Minibinder variants against a CopY family transcriptional regulator

Target, a CopY family regulator from Streptomycetaceae: MADTDNERRPSGELEASVLAALWAAGAPQTAAQIRTSIPQPLARTTVATLLARLYEKGAIDRSPAGRGFAYHPVEDAHGLTARRMHRELDQDADRGLVLARFVEGLNSQDEAELRRLLEDDTL

Starting minibinder, 69 residues: SYLRRLQLQTLLVLVNDFYSEPEPDYQDPELREAMAALGFTEAQKQEVARVMREGTFQEAVALVERLAA

Folding the sequences together gives this model.
Amino acid sequence: MADTDNERRPSGELEASVLAALWAAGAPQTAAQIRTSIPQPLARTTVATLLARLYEKGAIDRSPAGRGFAYHPVEDAHGLTARRMHRELDQDADRGLVLARFVEGLNSQDEAELRRLLEDDTL
Amino acid sequence: SYLRRLQLQTLLVLVNDFYSEPEPDYQDPELREAMAALGFTEAQKQEVARVMREGTFQEAVALVERLAA
Repeated sequence: MADTDNERRPSGELEASVLAALWAAGAPQTAAQIRTSIPQPLARTTVATLLARLYEKGAIDRSPAGRGFAYHPVEDAHGLTARRMHRELDQDADRGLVLARFVEGLNSQDEAELRRLLEDDTL
Repeated sequence: SYLRRLQLQTLLVLVNDFYSEPEPDYQDPELREAMAALGFTEAQKQEVARVMREGTFQEAVALVERLAA
């Protein structure tokens, strides 16, 4: 079996589906509403983990709704800045060299934070 | 840490979801397993279930956050 994209990142596709459902709704949604709107039959805990991951990385936020919370996509200055960084990276023909120079320029606090972000998902 | 924050947010999503149900099972194994991942004792899990059943969502969130601290 030589599938590299489908087997290595299935949660990334599900996260994208959750975000797409939230944008399509145009209003904050509960986990139950998200489960209903996503075509895959996902378990409650799977949707909860996906929402938790999106919330922790800052891609969604929550606000009071009824007796609990509903979720909505985040569009803020940090998200805009991250998109600008991706755009700069996309403009260069050698992404690997750009990344190497970016890492070389990090101060020790930013290096530690980047390392934590990249490695905590594997523990 | 990120992992502990993720575990806490996963539990809070599950707590929130049970407030949407017409007849929630506050002893649900998935809910209890999420609490176990945070290191909650059996007594603490029973207290969370009681507050979810008898109190408000805000009270349940406050309790969960206090126990996870």

The target site has a helical part, with Arg35 and Arg44 at one end, small residues such as Ala48 and Ala52 in the middle, and Arg53, Tyr55 and Glu56 at the other. Beside it lie strand residues Arg62, Gly68, Phe69 and Tyr71 and loop residue Arg67. The starting binder lays helix 1 across this surface and adds Phe57 from helix 4.

All structures and binding outcomes here are computed predictions, not measurements. Each candidate is made from the template, the best design so far, and mutations always refer to the binder.

1. With R5K, Q9G and L14N, computed binding goes down sharply. No reliable pose emerges, so only the old contacts can be read: binder Arg5 pairs with target Glu56, Gln9 hydrogen-bonds to target Arg62, and Leu14 covers target Arg44, Thr45 and Ala48. Glycine may loosen helix 1 and asparagine removes hydrophobic surface, but their effects cannot be separated.

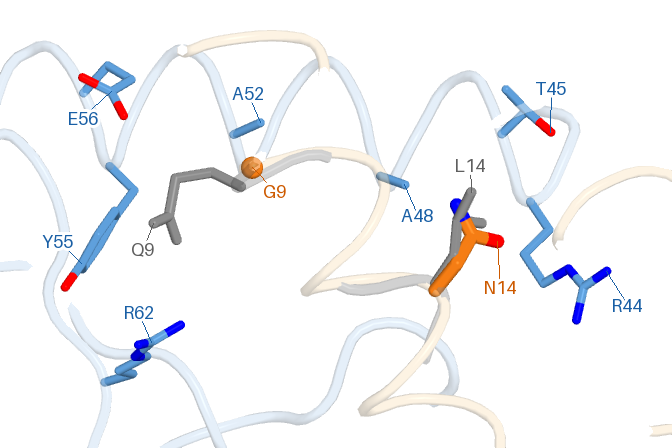
L14N and Q9G near target Arg44, Ala48, Tyr55 and Arg62, with old side chains gray, new ones orange and target residues blue. Dashes in these pictures mark polar contacts in a single prediction; the discussion ignores those that don't recur across predictions.

2. L6Y, D17A and E21W send computed binding far down. The binder cannot be placed with confidence. In the template, Leu6 touches target Ala52 and Arg53, Asp17 forms salt bridges with target Arg35 and Arg44, and Glu21 also pairs with that Arg44. Removing both acids from a basic patch is a plausible cause, as is the added bulk.

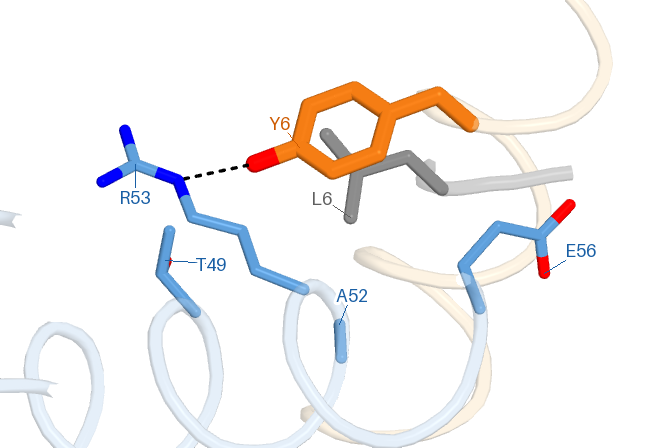
L6Y beside target Thr49, Ala52, Arg53 and Glu56.

3. The candidate carries R5Y, L6E and N16Q, and computed binding goes down. Binder Tyr5 makes a hydrogen bond to target Glu56 in place of a salt bridge, while Glu6 trades packing for a salt bridge with target Arg53. Binder Gln16 hydrogen-bonds to target Tyr71 instead of the Phe69 backbone, and Asp17 loses target Arg35. The new polar contacts apparently fail to repay these losses.

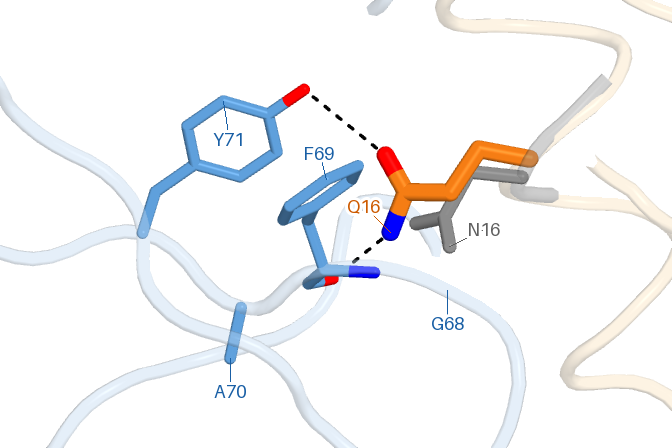
N16Q beside target Gly68, Phe69 and Tyr71.

4. For Y2N, F18Q and F57E, computed binding goes down steeply. Binder position 2 lets go of target Glu56, and position 18 now only grazes target Arg44. Where binder Phe57 spans target Arg67, Gly68 and Phe69, glutamate reaches just Phe69. Each lost aromatic ring may contribute.

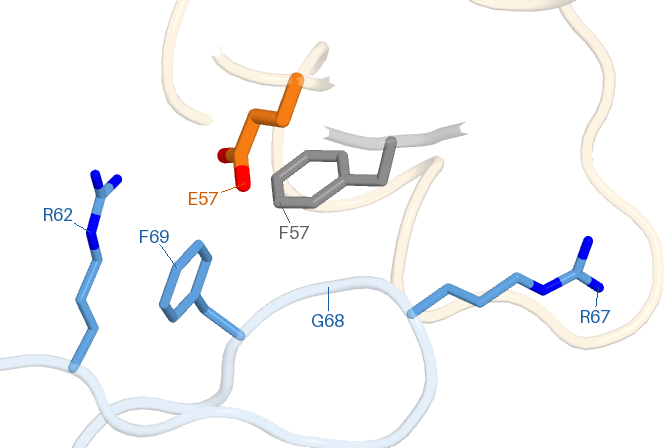
F57E with target Arg62, Arg67, Gly68 and Phe69.

5. Y2K, D17I and E30N bring computed binding down. Binder Ile17 rests against target Ala31 and Arg44 but cannot replace the aspartate's salt bridges. Binder Lys2 loses target Glu56, while Asn30 still meets target Thr45. The missing charge at 17 is a likely cost, though it is not tested alone.

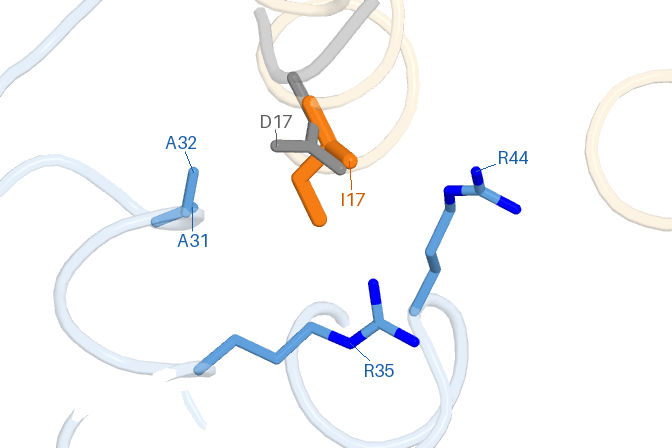
D17I among target Ala31, Ala32, Arg35 and Arg44.

6. With D17E, Y19V and F57T, computed binding goes down. Binder Glu17 preserves the salt bridges, and Val19 retains a backbone hydrogen bond to target Arg67 without the tyrosine's packing. Binder Thr57 bonds to the backbone of that arginine but leaves target Gly68 and Phe69, and binder Asn16 loses its hydrogen bond to Phe69. The losses cluster around the target loop, which suggests the cost lies there.

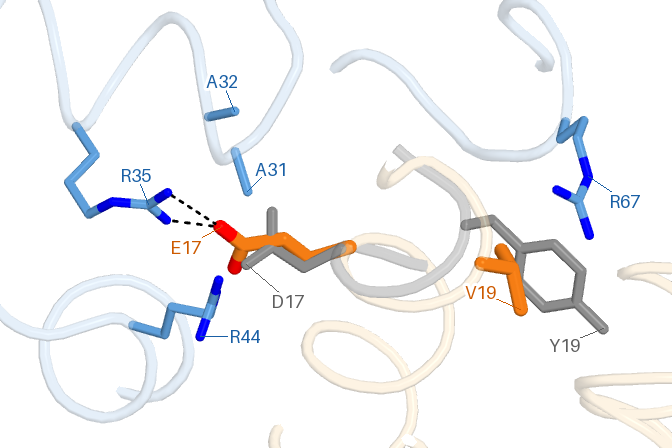
D17E and Y19V with target Arg35, Arg44 and Arg67.

7. L6V is the only mutation, and computed binding goes up. The binder side chain shifts from target Ala52 and Arg53 to Arg53 and Glu56. A shorter hydrophobic group may fit this end of helix 1 more comfortably against the target, although the contacts do not settle why. This candidate becomes the template.

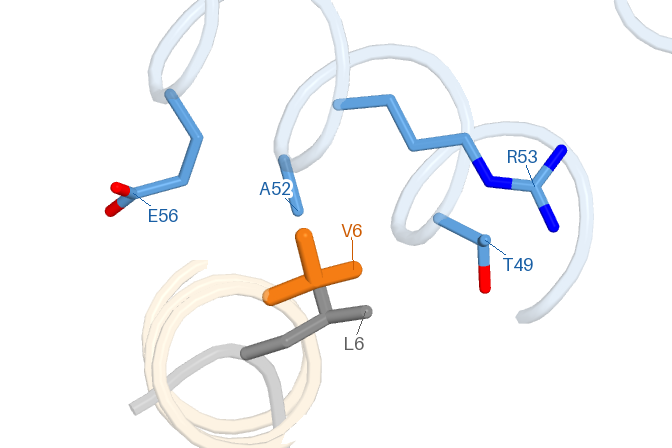
L6V beside target Ala52, Arg53 and Glu56.

8. F57Q takes computed binding down by a wide margin. The glutamine hydrogen-bonds to the backbone of target Arg67 but gives up Gly68 and Phe69. Binder helix 1 also suffers: Val13 loses target Leu51, Asn16 its bond to target Phe69, and Asp17 its bridge to target Arg35. In this template, the ring seems to help seat the wider interface.

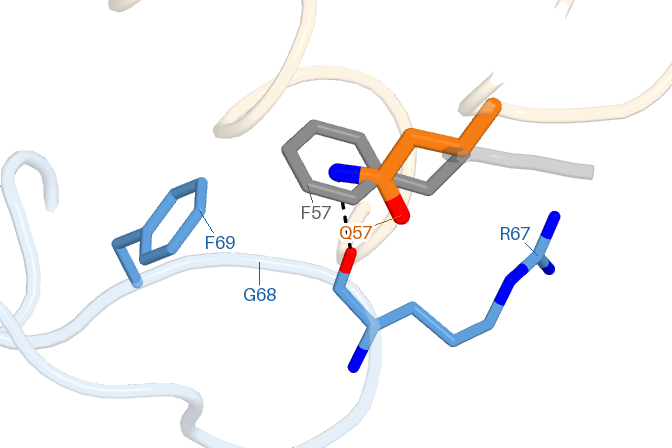
F57Q facing target Arg67, Gly68 and Phe69.

9. With F57Y, computed binding goes down. Tyrosine keeps the contact with target Phe69 but loses Arg67 and Gly68. Its hydroxyl may displace the ring, so aromatic character alone appears insufficient.

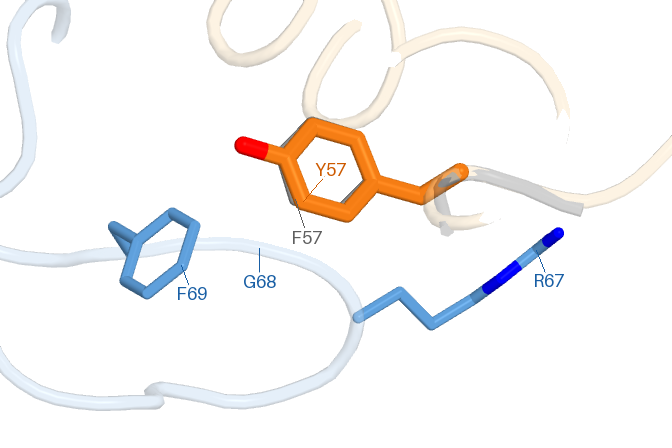
F57Y facing target Arg67, Gly68 and Phe69.

10. R5K leaves computed binding about level. Binder Lys5 still lies against target Glu56 but lacks the arginine's salt bridge, which therefore seems dispensable. This points to Q9G, L14N or both as the likelier trouble in candidate 1. The template keeps Arg5.

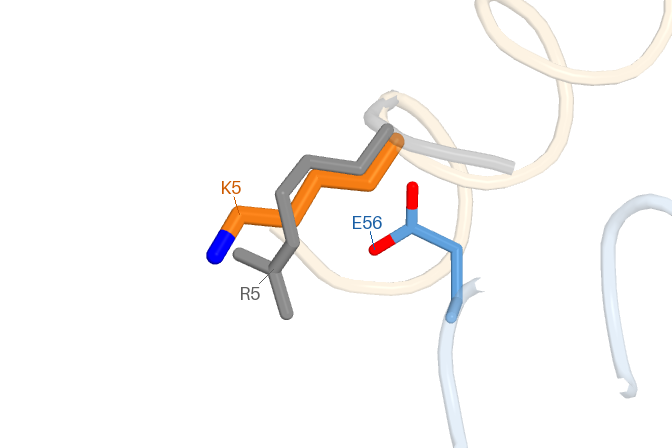
R5K next to target Glu56.

11. The candidate combines V13A, D28E and E30V, and computed binding goes up. Binder Ala13 keeps target Ala48 but loses Leu51, and Val30 in helix 2 replaces a hydrogen bond to target Thr45 with nonpolar contact. In the binder's loop, Glu28 has no stable partner and Glu21 gains a salt bridge to target Arg35, while nearby Phe18 leaves target Arg44. No single mutation can be credited, and all three enter the template.

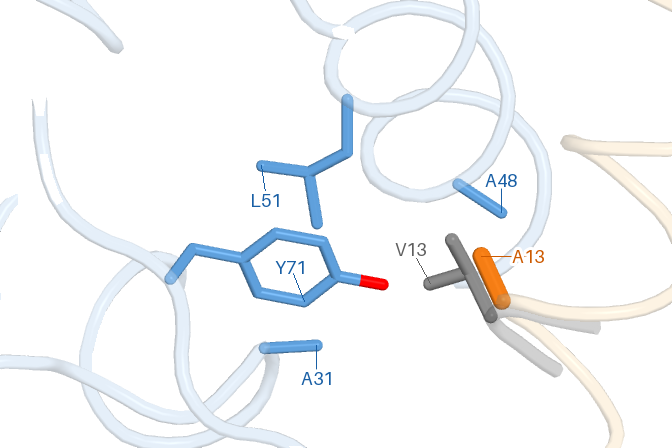
V13A among target Ala31, Ala48, Leu51 and Tyr71.

12. N16G, Y19M and E28D move computed binding up. Binder Gly16 gives up the hydrogen bond to target Phe69, Met19 lies along target Arg67 without the former backbone bond, and Asp28 stays unengaged. Elsewhere, the backbone of binder Met52 bonds to that arginine, Asp17 and Phe18 settle against target Arg44, and Glu21 loses target Arg35. Removing the side chain at 16 may let the binder reseat, but this is not isolated. The candidate is the new template.

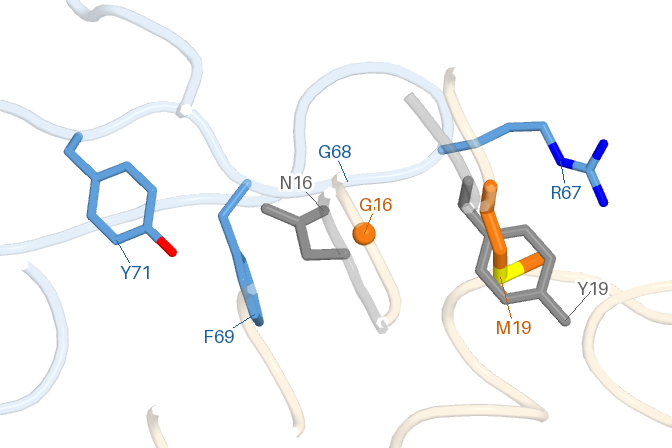
N16G and Y19M with target Arg67, Gly68, Phe69 and Tyr71.

13. After F18I, computed binding is essentially unchanged. Isoleucine contacts target Arg44 as phenylalanine does, suggesting that either hydrophobic group can cover the arginine's aliphatic stem. The template retains Phe18.

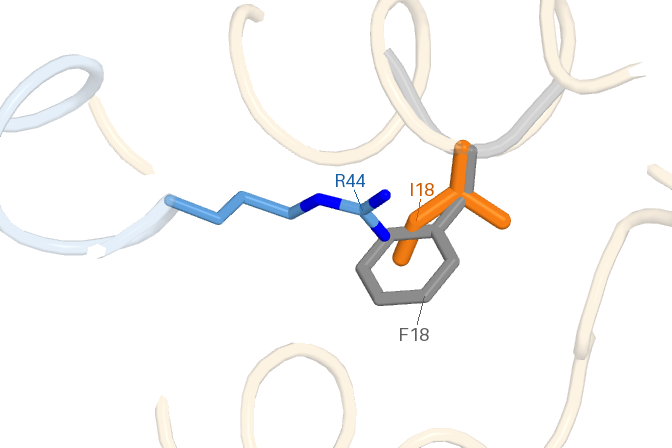
F18I next to target Arg44.

14. With R5K, L14I and M52F, computed binding goes down heavily. Binder Lys5 loses its salt bridge, and Ile14 holds target Ala48 but no longer Arg44. Binder positions 52, in helix 3, and 55, in the following loop, lose their backbone hydrogen bonds to target Arg67, although Met19 gains one. Since R5K alone is neutral on an earlier template, the other two mutations are the stronger suspects.

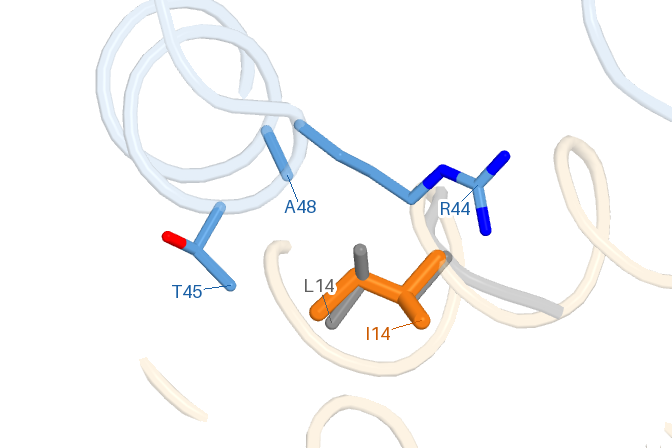
L14I beside target Arg44, Thr45 and Ala48.

15. A13V, V30E and K45M hold computed binding roughly steady. Binder Val13 regains target Leu51, Glu30 brushes the region around target Thr45, and Met45 in helix 3 makes no lasting contact. Two mutations from candidate 11 are thus reversed at no evident cost, so neither looks essential in this setting. The template stands.

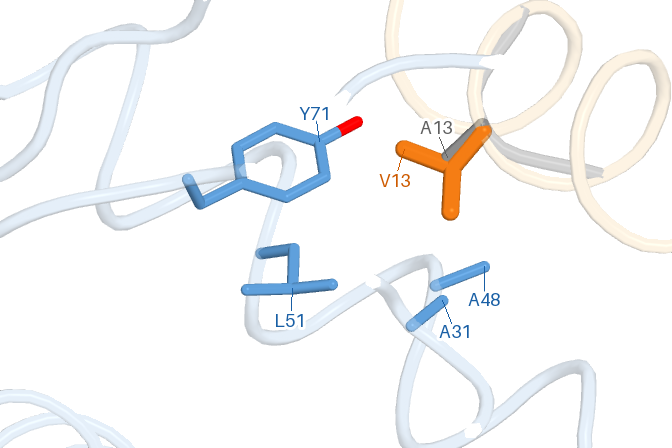
A13V near target Ala48 and Leu51, with the old binder laid onto the new pose.

16. R5K, G16W and V61L drive computed binding far down. The prediction offers no dependable arrangement of the complex. In the template, Gly16 skims target Arg67 and Gly68, and Val61 in helix 4 lightly touches target Phe69. Tryptophan at 16 plausibly crowds the target loop, though the larger Leu61 may contribute.

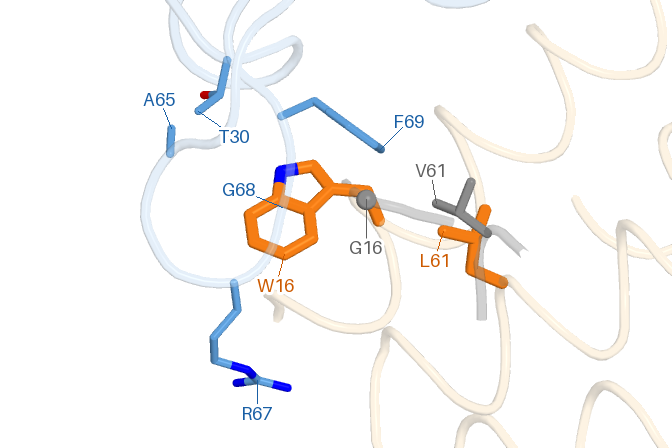
G16W and V61L near target Arg67, Gly68 and Phe69.

17. With F57N, computed binding stays about the same. Asparagine loses target Gly68 but contacts Arg67 and Phe69 and hydrogen-bonds to the Arg67 backbone. Binder Tyr26 adds a bond to that arginine, and Val61 closes against target Phe69. These contacts may compensate for the ring, although the contrast with F57Q could also reflect the different template. Phe57 is kept.

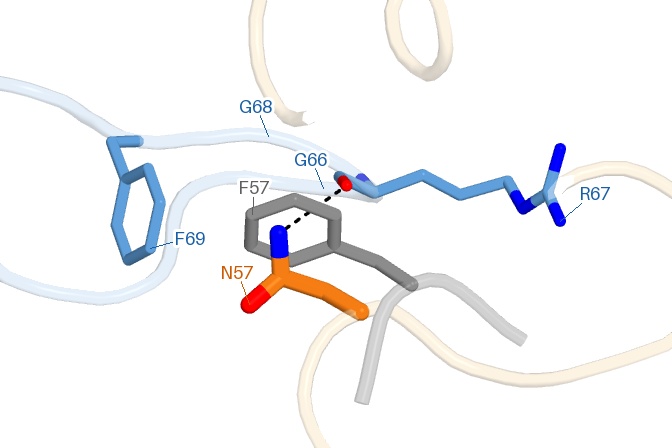
F57N facing target Gly66, Arg67, Gly68 and Phe69.

The best design overall is candidate 12, with computed binding far above the start and a confidently predicted interface. It differs from the start by L6V, V13A, N16G, Y19M and E30V.

Final sequence: SYLRRVQLQTLLALVGDFMSEPEPDYQDPVLREAMAALGFTEAQKQEVARVMREGTFQEAVALVERLAA

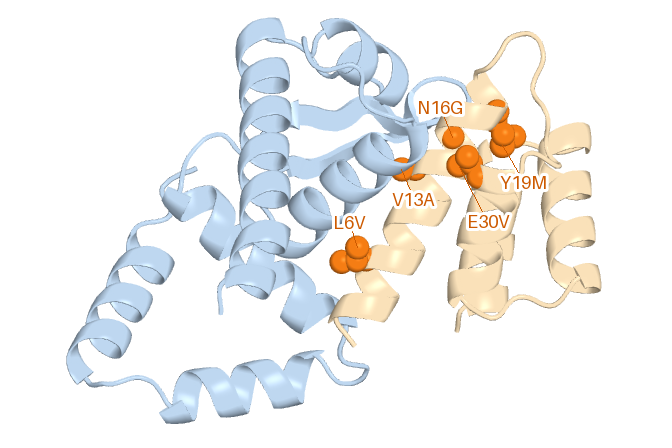
The final complex, with the target pale blue, the binder pale orange and side chains that differ from the start as orange spheres.

Against this target, the predictions favor a helix that offers acids to the basic patch and compact side chains to the helical face. Binder Asp17 pairs with target Arg35 and Arg44, supported by binder Glu21, while Leu14 and either phenylalanine or isoleucine at 18 cover target Arg44. Binder Gln9 reaches target Arg62, and Thr10 with alanine or valine at 13 sits over target Ala48. Valine is preferred to leucine at binder position 6, and arginine or lysine serves at 5.

At the target's Arg67–Phe69 segment, the favored binder combines Gly16, Met19, backbone hydrogen bonds from Met52 and Gly55, and Phe57, for which asparagine can substitute in the final design. The predictions argue against glutamine or tyrosine at 57, at least with Asn16 present. On the weaker evidence of combined mutations, they also argue against removing the acids at 17 and 21, replacing Gln9, Leu14 or Met52, and placing a bulky residue at 16.